# Fitting a nanobody to a helical surface of KstR2

The binder covers a patch of the HTH-type transcriptional repressor KstR2 made of helices and neighbouring loops. Alanines and glycines line one helical face, and beside it lie larger hydrophobic side chains, exposed backbone and a few charged residues. All structures and binding outcomes described here come from computation, and none from experiment.

Target sequence: MRRDTRSALLDVAQERFAIDGFAGTSVRDLATAVGIKESSVYNHFSSKQAVLDAVLARIDERLMAVARRFGVPLGDPQNAVPVYEMITLEQLGAAAAGFLDVWLHDPGIVAARRVLTLEQYRTPEAARLLRELTVERPLAFQAAVFAELIRKGKFRPADPEALALAFWGPILAILVAAEEPGREPEAQRLLDLHLEHFRRTHSVGAGRARGRRRP

Starting nanobody: QVQLQESGGGLVQPGGSLRLSCAASGLTSSIIAMGWFRQAPGKEREFVAMILWRVSYTDYADSVKGRFTISRDNGKNTVYLQMDSLKPEDTAVYYCAALEDGILFFGLPDKYGSWGQGTQVTVSS

Folding the sequences together gives this model.
Amino acid sequence: MRRDTRSALLDVAQERFAIDGFAGTSVRDLATAVGIKESSVYNHFSSKQAVLDAVLARIDERLMAVARRFGVPLGDPQNAVPVYEMITLEQLGAAAAGFLDVWLHDPGIVAARRVLTLEQYRTPEAARLLRELTVERPLAFQAAVFAELIRKGKFRPADPEALALAFWGPILAILVAAEEPGREPEAQRLLDLHLEHFRRTHSVGAGRARGRRRP
Amino acid sequence: QVQLQESGGGLVQPGGSLRLSCAASGLTSSIIAMGWFRQAPGKEREFVAMILWRVSYTDYADSVKGRFTISRDNGKNTVYLQMDSLKPEDTAVYYCAALEDGILFFGLPDKYGSWGQGTQVTVSS
Repeated sequence: MRRDTRSALLDVAQERFAIDGFAGTSVRDLATAVGIKESSVYNHFSSKQAVLDAVLARIDERLMAVARRFGVPLGDPQNAVPVYEMITLEQLGAAAAGFLDVWLHDPGIVAARRVLTLEQYRTPEAARLLRELTVERPLAFQAAVFAELIRKGKFRPADPEALALAFWGPILAILVAAEEPGREPEAQRLLDLHLEHFRRTHSVGAGRARGRRRP
Repeated sequence: QVQLQESGGGLVQPGGSLRLSCAASGLTSSIIAMGWFRQAPGKEREFVAMILWRVSYTDYADSVKGRFTISRDNGKNTVYLQMDSLKPEDTAVYYCAALEDGILFFGLPDKYGSWGQGTQVTVSS
């Protein structure tokens, strides 16, 4: 079987929670959408809260899978130093552009960010996952990359966390603003402006390379 | 699953231009980026240019920046490399490649899962 009843319930629950929220979705709604009795839902989940907990675990797995597909290390930063050493600012830029696409168009990520956003103030695990997605993991990853770029002389000496914040903050704002229909062309334009501005402002020799190092 | 076919190579004088094409077929929905690489005799394959498949982002090797332009036509699943101001140093077999995973490593040939057969570009003085 390509999809069992438990998986079907989770698919429906994620869709419903992404639109109506946890409070606005009943166990009966889930049962009806799957085509089973309400009592049959309880064969798989002890409560509506247990359904939400399983949805959040699934979201966490999806977020980690996307990060791995991009090549982002998820473990202890000490174990990932060889990866950070390989990454250029241009590769971070490509990843940012790719992430805008995933943010807007990957159905799993769209549903995930909506569930987390709706639940963050009631559900500590949702708040944690949203904070990890939008703040903590991006900043930690980018700070590690900038630390290596500074060590390699590609960036002037600076606080790597400050660089990560300067890089990521505007990108997060662009992502959030782009969620409204029809905003994608402007989001792409603003992202391009930000990436070029950051490169010219913070990279060693970017302005000078144009005049002196690349004749 | 993804098949790539280059075309447009040839012989050209220094300062001349060529336009390479790369047509993608098969499971093209899996592509996240397309890259051009080149290999001169006795040398390792090196990165030339990349373009993200679904969004507007490009990057270039320093040696070609300002002279080469990568673009795509989504209606034809085709990527182009416009090569202007060609130099003898640009002589190589040019390969189109598709990246399906690991966007952070688009400059590394080993990360690309699908490759074309290559097309020869010769810039002779």

Numbering runs sequentially along each chain and follows no antibody scheme. The binder's CDR2 loop lies across the helical face around target A94 and A97, while CDR3 pairs with the backbone of target R69 and F70. Each mutant is made from, and compared with, the best design so far, called the reference.

## V55G and I103F

Binder V55 rests against target A97 and D101. Binder I103 touches target F70, A94 and A95 and shares a backbone hydrogen bond with F70. Together, the edits are predicted to weaken binding greatly and are dropped. No reliable bound arrangement emerges. Glycine may remove useful packing, or phenylalanine may crowd its site, but the two effects cannot be separated.

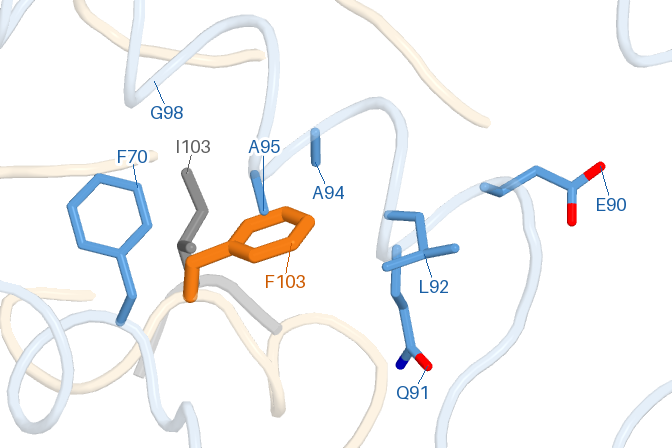
I103F, laid onto the reference pose near target F70, A94 and A95, with the old side chain gray, the new one orange and target residues blue. These views use one predicted model apiece and draw its polar contacts as dashes; the description keeps to bonds found in a majority of the models.

## G102L

G102, in CDR3, forms a backbone hydrogen bond with target R69. With leucine here the mutant ranks far worse, so glycine stays. The binder can no longer be placed with confidence. This close backbone pairing probably needs the small size of glycine or a conformation that it adopts easily.

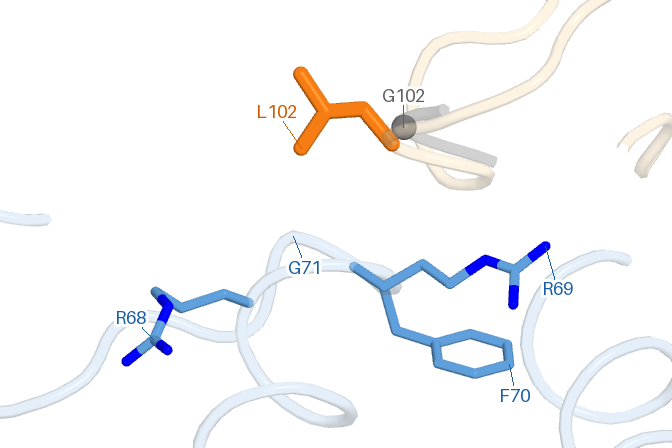
G102L beside target R68, R69, F70 and G71.

## I103L

This edit moves the branch point of binder I103, which lies against target F70, A94 and A95. The predicted effect is neutral, and the reference keeps isoleucine. Leucine retains F70 and adds a backbone bond to target R69, but leaves both alanines. Elsewhere, binder I32 gains contact with R69 and binder L104 loses target L92. These gains and losses may cancel.

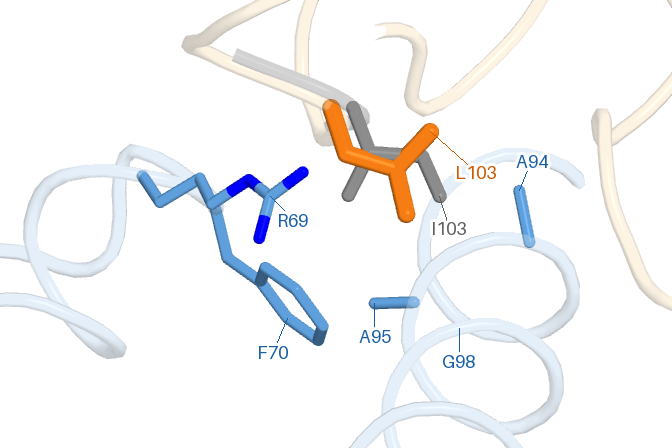
I103L among target R69, F70, A94 and A95.

## L52S

L52, in CDR2, covers target A97. Replacing it with serine is expected to reduce affinity, and the edit is discarded. Serine only grazes A97. A short polar side chain is probably a poor cover for the alanine's methyl group, which offers no hydrogen bond in return.

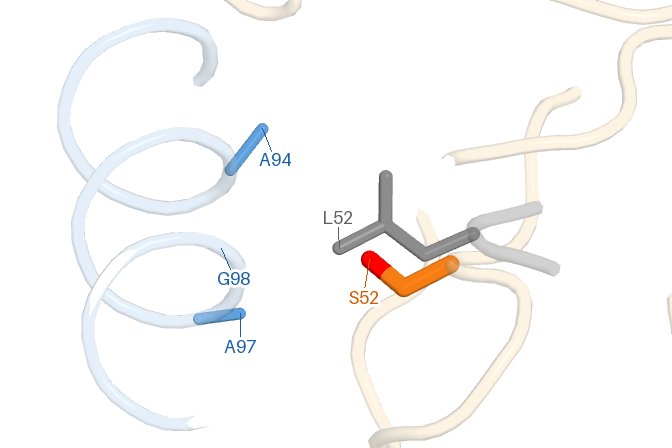
L52S opposite target A94, A97 and G98.

## V55Y

Tyrosine replaces the binder valine that touches target A97 and D101. The modelled interaction gets much weaker, so valine remains. Without a dependable model of the complex, there are no new contacts to read. The ring may simply be too large for a position so close to the helix.

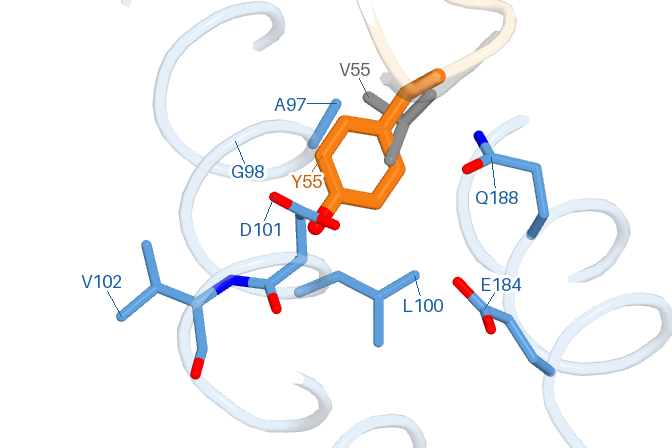
V55Y, laid onto the reference pose near target A97, D101, E184 and Q188.

## L104F

Binder L104 sits in a largely hydrophobic pocket formed by target F70, G71, V72, I87, Q91, L92, A95 and F141, and its backbone bonds to F70 and Q91. The predicted effect of phenylalanine is strongly negative, and leucine is retained. The ring keeps all the same partners, while neighbouring binder F105 loses target G71. So small a change in contacts does not explain the result, though strain in a leucine-sized pocket is plausible.

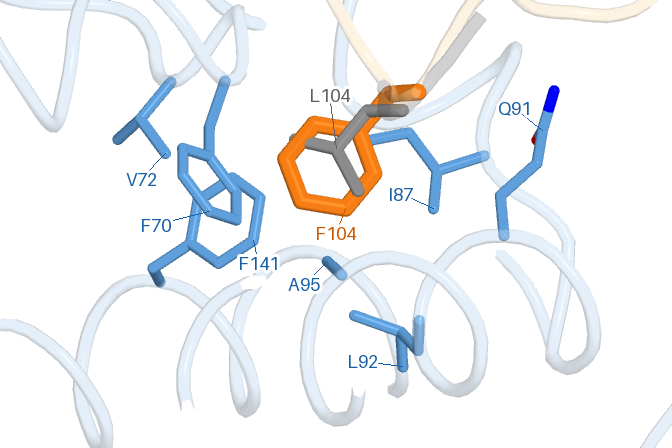
L104F surrounded by target F70, V72, I87, Q91, L92, A95 and F141.

## M50N and Y57D

Binder M50 just brushes target A94. Binder Y57 lies over target G93, A94 and A97 and hydrogen-bonds to the backbone of target E90. This mutant ranks far worse and is set aside. Its bound position is uncertain. Placing a carboxylate on a nonpolar face near acidic E90 is a likely cost, but M50N may also contribute.

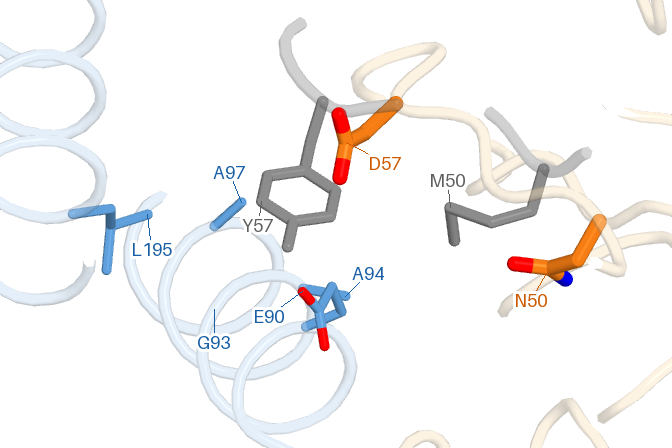
Y57D and M50N near target E90, G93, A94 and A97.

## Y57L and G107S

Leucine replaces the binder ring spanning target E90, G93, A94 and A97, and serine replaces binder G107, which scarcely reaches target Q91. The pair is predicted to weaken binding, and neither edit is kept. Of the ring's partners, L57 retains only A94. S107 gains a hydrogen bond to Q91, and binder V55 trades target A97 for Q188. The lost coverage of the helix probably outweighs the new bond.

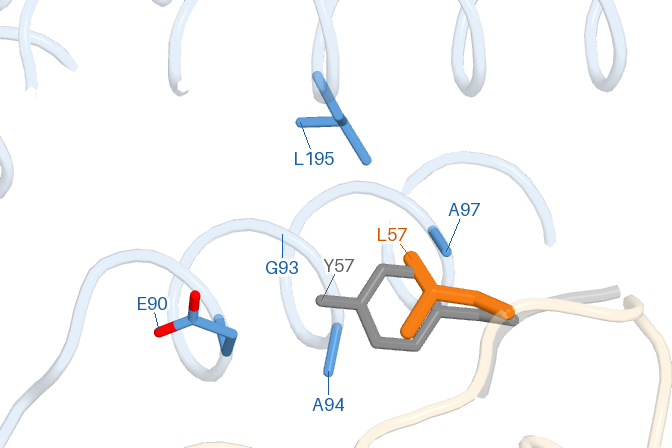
Y57L with target E90, G93, A94, A97 and L195.

## I32L

I32, in CDR1, makes only glancing contact with target R69. Leucine is expected to enhance affinity, and this mutant becomes the reference. L32 now rests against R69. Arginine has a hydrocarbon stem beneath its charged tip, and leucine, which branches farther from the backbone than isoleucine, may reach it more easily.

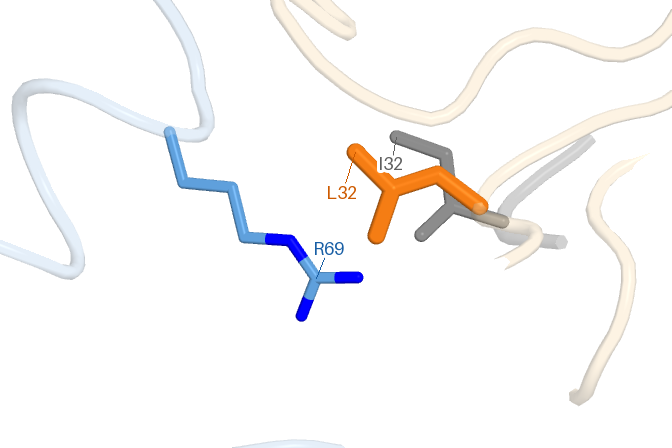
I32L next to target R69.

## I103L with L32 in place

In the new reference, binder I103 touches target F70 and A95 and keeps its backbone bond to F70. With leucine, the modelled interaction is essentially unchanged, so isoleucine stays. L103 holds F70 but loses A95, and the binder's own D101 loses target R69. Both tests of this edit suggest that either isomer serves while the hold on F70 persists.

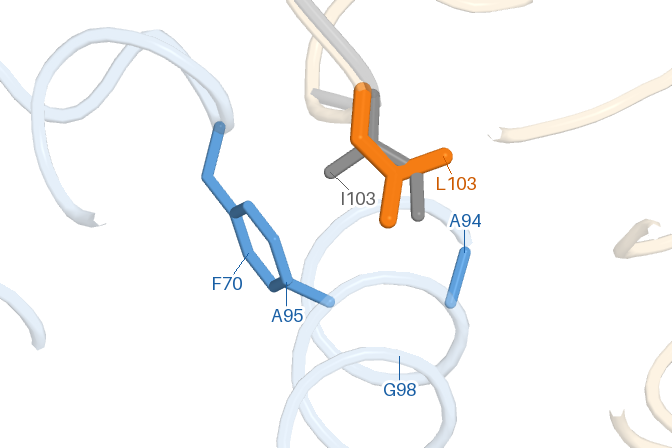
I103L beside target F70, A94, A95 and G98.

## S56K and Y57V

The backbone of binder S56 hydrogen-bonds to target Q188. Binder Y57 bonds to target E90 and covers G93, A94, A97 and, in this reference, L195. The predicted effect is strongly negative, and both edits are dropped. K56 finds no lasting partner, and V57 touches only the two alanines. Binder S30 also loses a backbone bond to target R69, and binder V55 leaves A97. Valine is probably too short to stand in for the ring, although lysine may share the blame.

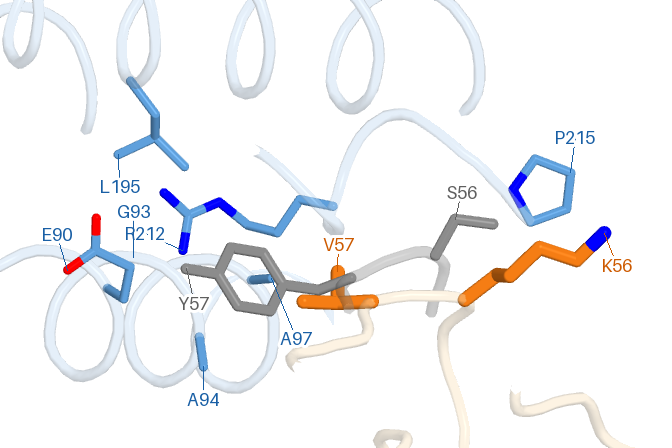
Y57V and S56K with target E90, G93, A94, A97 and L195.

## R54H and F105T

Binder R54 forms a salt bridge with target D101, and binder F105 lies against target G71, V83 and M86. This mutant is expected to reduce affinity sharply and is not carried forward. Histidine still touches target D101 but makes no salt bridge, while threonine loses the ring's partners and only skims target Q91. Either loss could account for the drop.

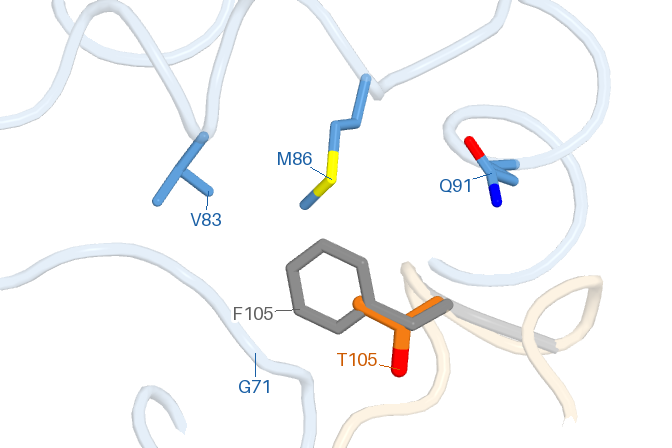
F105T near target G71, V83, M86 and Q91.

## F105Y

This edit adds a hydroxyl to the binder ring that meets target G71, V83 and M86. The mutant ranks about the same, leaving the reference unchanged. Tyrosine keeps G71 and V83 and hydrogen-bonds to the G71 backbone, but loses M86. The polar gain may roughly offset the lost packing.

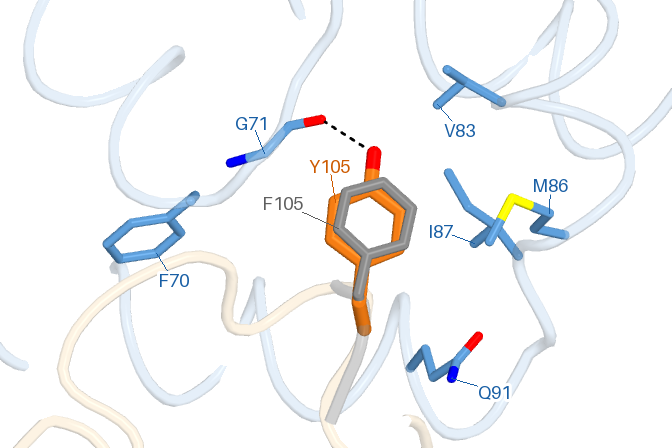
F105Y among target G71, V83, M86 and I87.

## Y57F and F106Y

Binder Y57 covers target G93, A94, A97 and L195 and bonds to the E90 backbone. Binder F106 touches target E90, Q91 and A94. The two edits are predicted to strengthen binding, and both enter the reference. Each ring keeps its packing partners, although F57 lacks the bond to E90, which therefore seems dispensable. The contacts do not explain the gain, and neither edit can be credited alone.

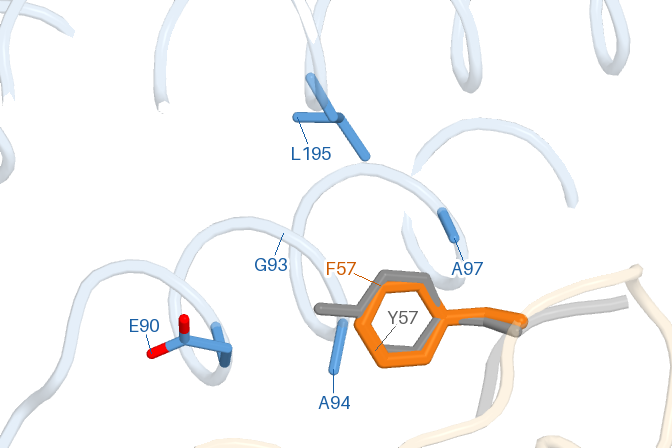
Y57F over target E90, G93, A94, A97 and L195.

## F57M

Methionine replaces the binder ring lying on target G93, A94, A97 and L195. The modelled interaction gets weaker, so phenylalanine stays. Methionine reaches the same residues, while binder V55 loses target D101. A rigid, flat ring probably suits this glycine and alanine surface better than a flexible chain, in keeping with the other mutants that lack a ring here.

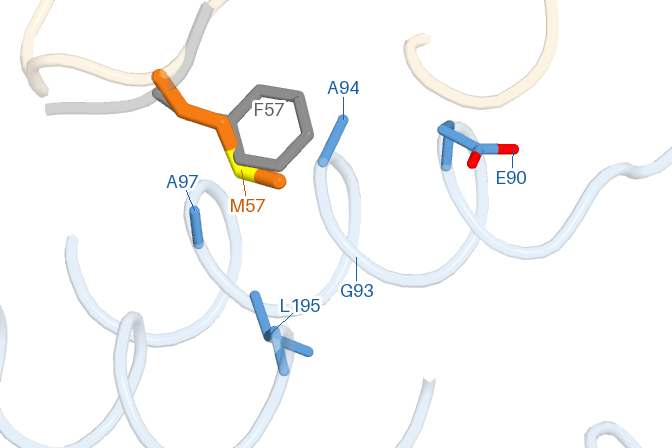
F57M against target G93, A94, A97 and L195.

## The resulting design

The best design carries I32L, Y57F and F106Y. It ranks far better than the starting nanobody, and its interface is predicted with confidence.

Final sequence: QVQLQESGGGLVQPGGSLRLSCAASGLTSSILAMGWFRQAPGKEREFVAMILWRVSFTDYADSVKGRFTISRDNGKNTVYLQMDSLKPEDTAVYYCAALEDGILFYGLPDKYGSWGQGTQVTVSS

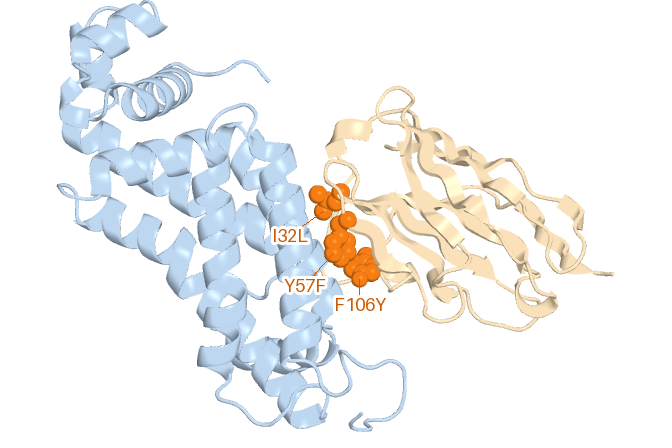
The whole final complex, with the target pale blue, the binder pale orange and the side chains changed by I32L, Y57F and F106Y as orange spheres.

## What this target wants from a binder

The predictions favor a CDR3 that pairs with the backbone of target R69 and F70 and fits the adjacent pocket closely. In the binder, that means glycine at 102, isoleucine or leucine at 103, and leucine at 104. Phenylalanine and tyrosine do about equally well at 105. In CDR1, leucine at 32 adds packing against target R69.

On the helical face, the predictions favor an aromatic ring at binder position 57, with the best result from F57 together with Y106. Leucine at 52 and a compact valine at 55 help cover target A97. Binder R54 is a sensible partner for acidic target D101, although it is never edited alone and the final model shows contact without the salt bridge.

The clearest things to avoid are added bulk at binder positions 55, 102 and 104, a small polar residue at 52, and loss of the ring at 57. Shape appears to matter as much as hydrophobicity here, since a replacement can touch the same target residues and still be predicted to bind less well.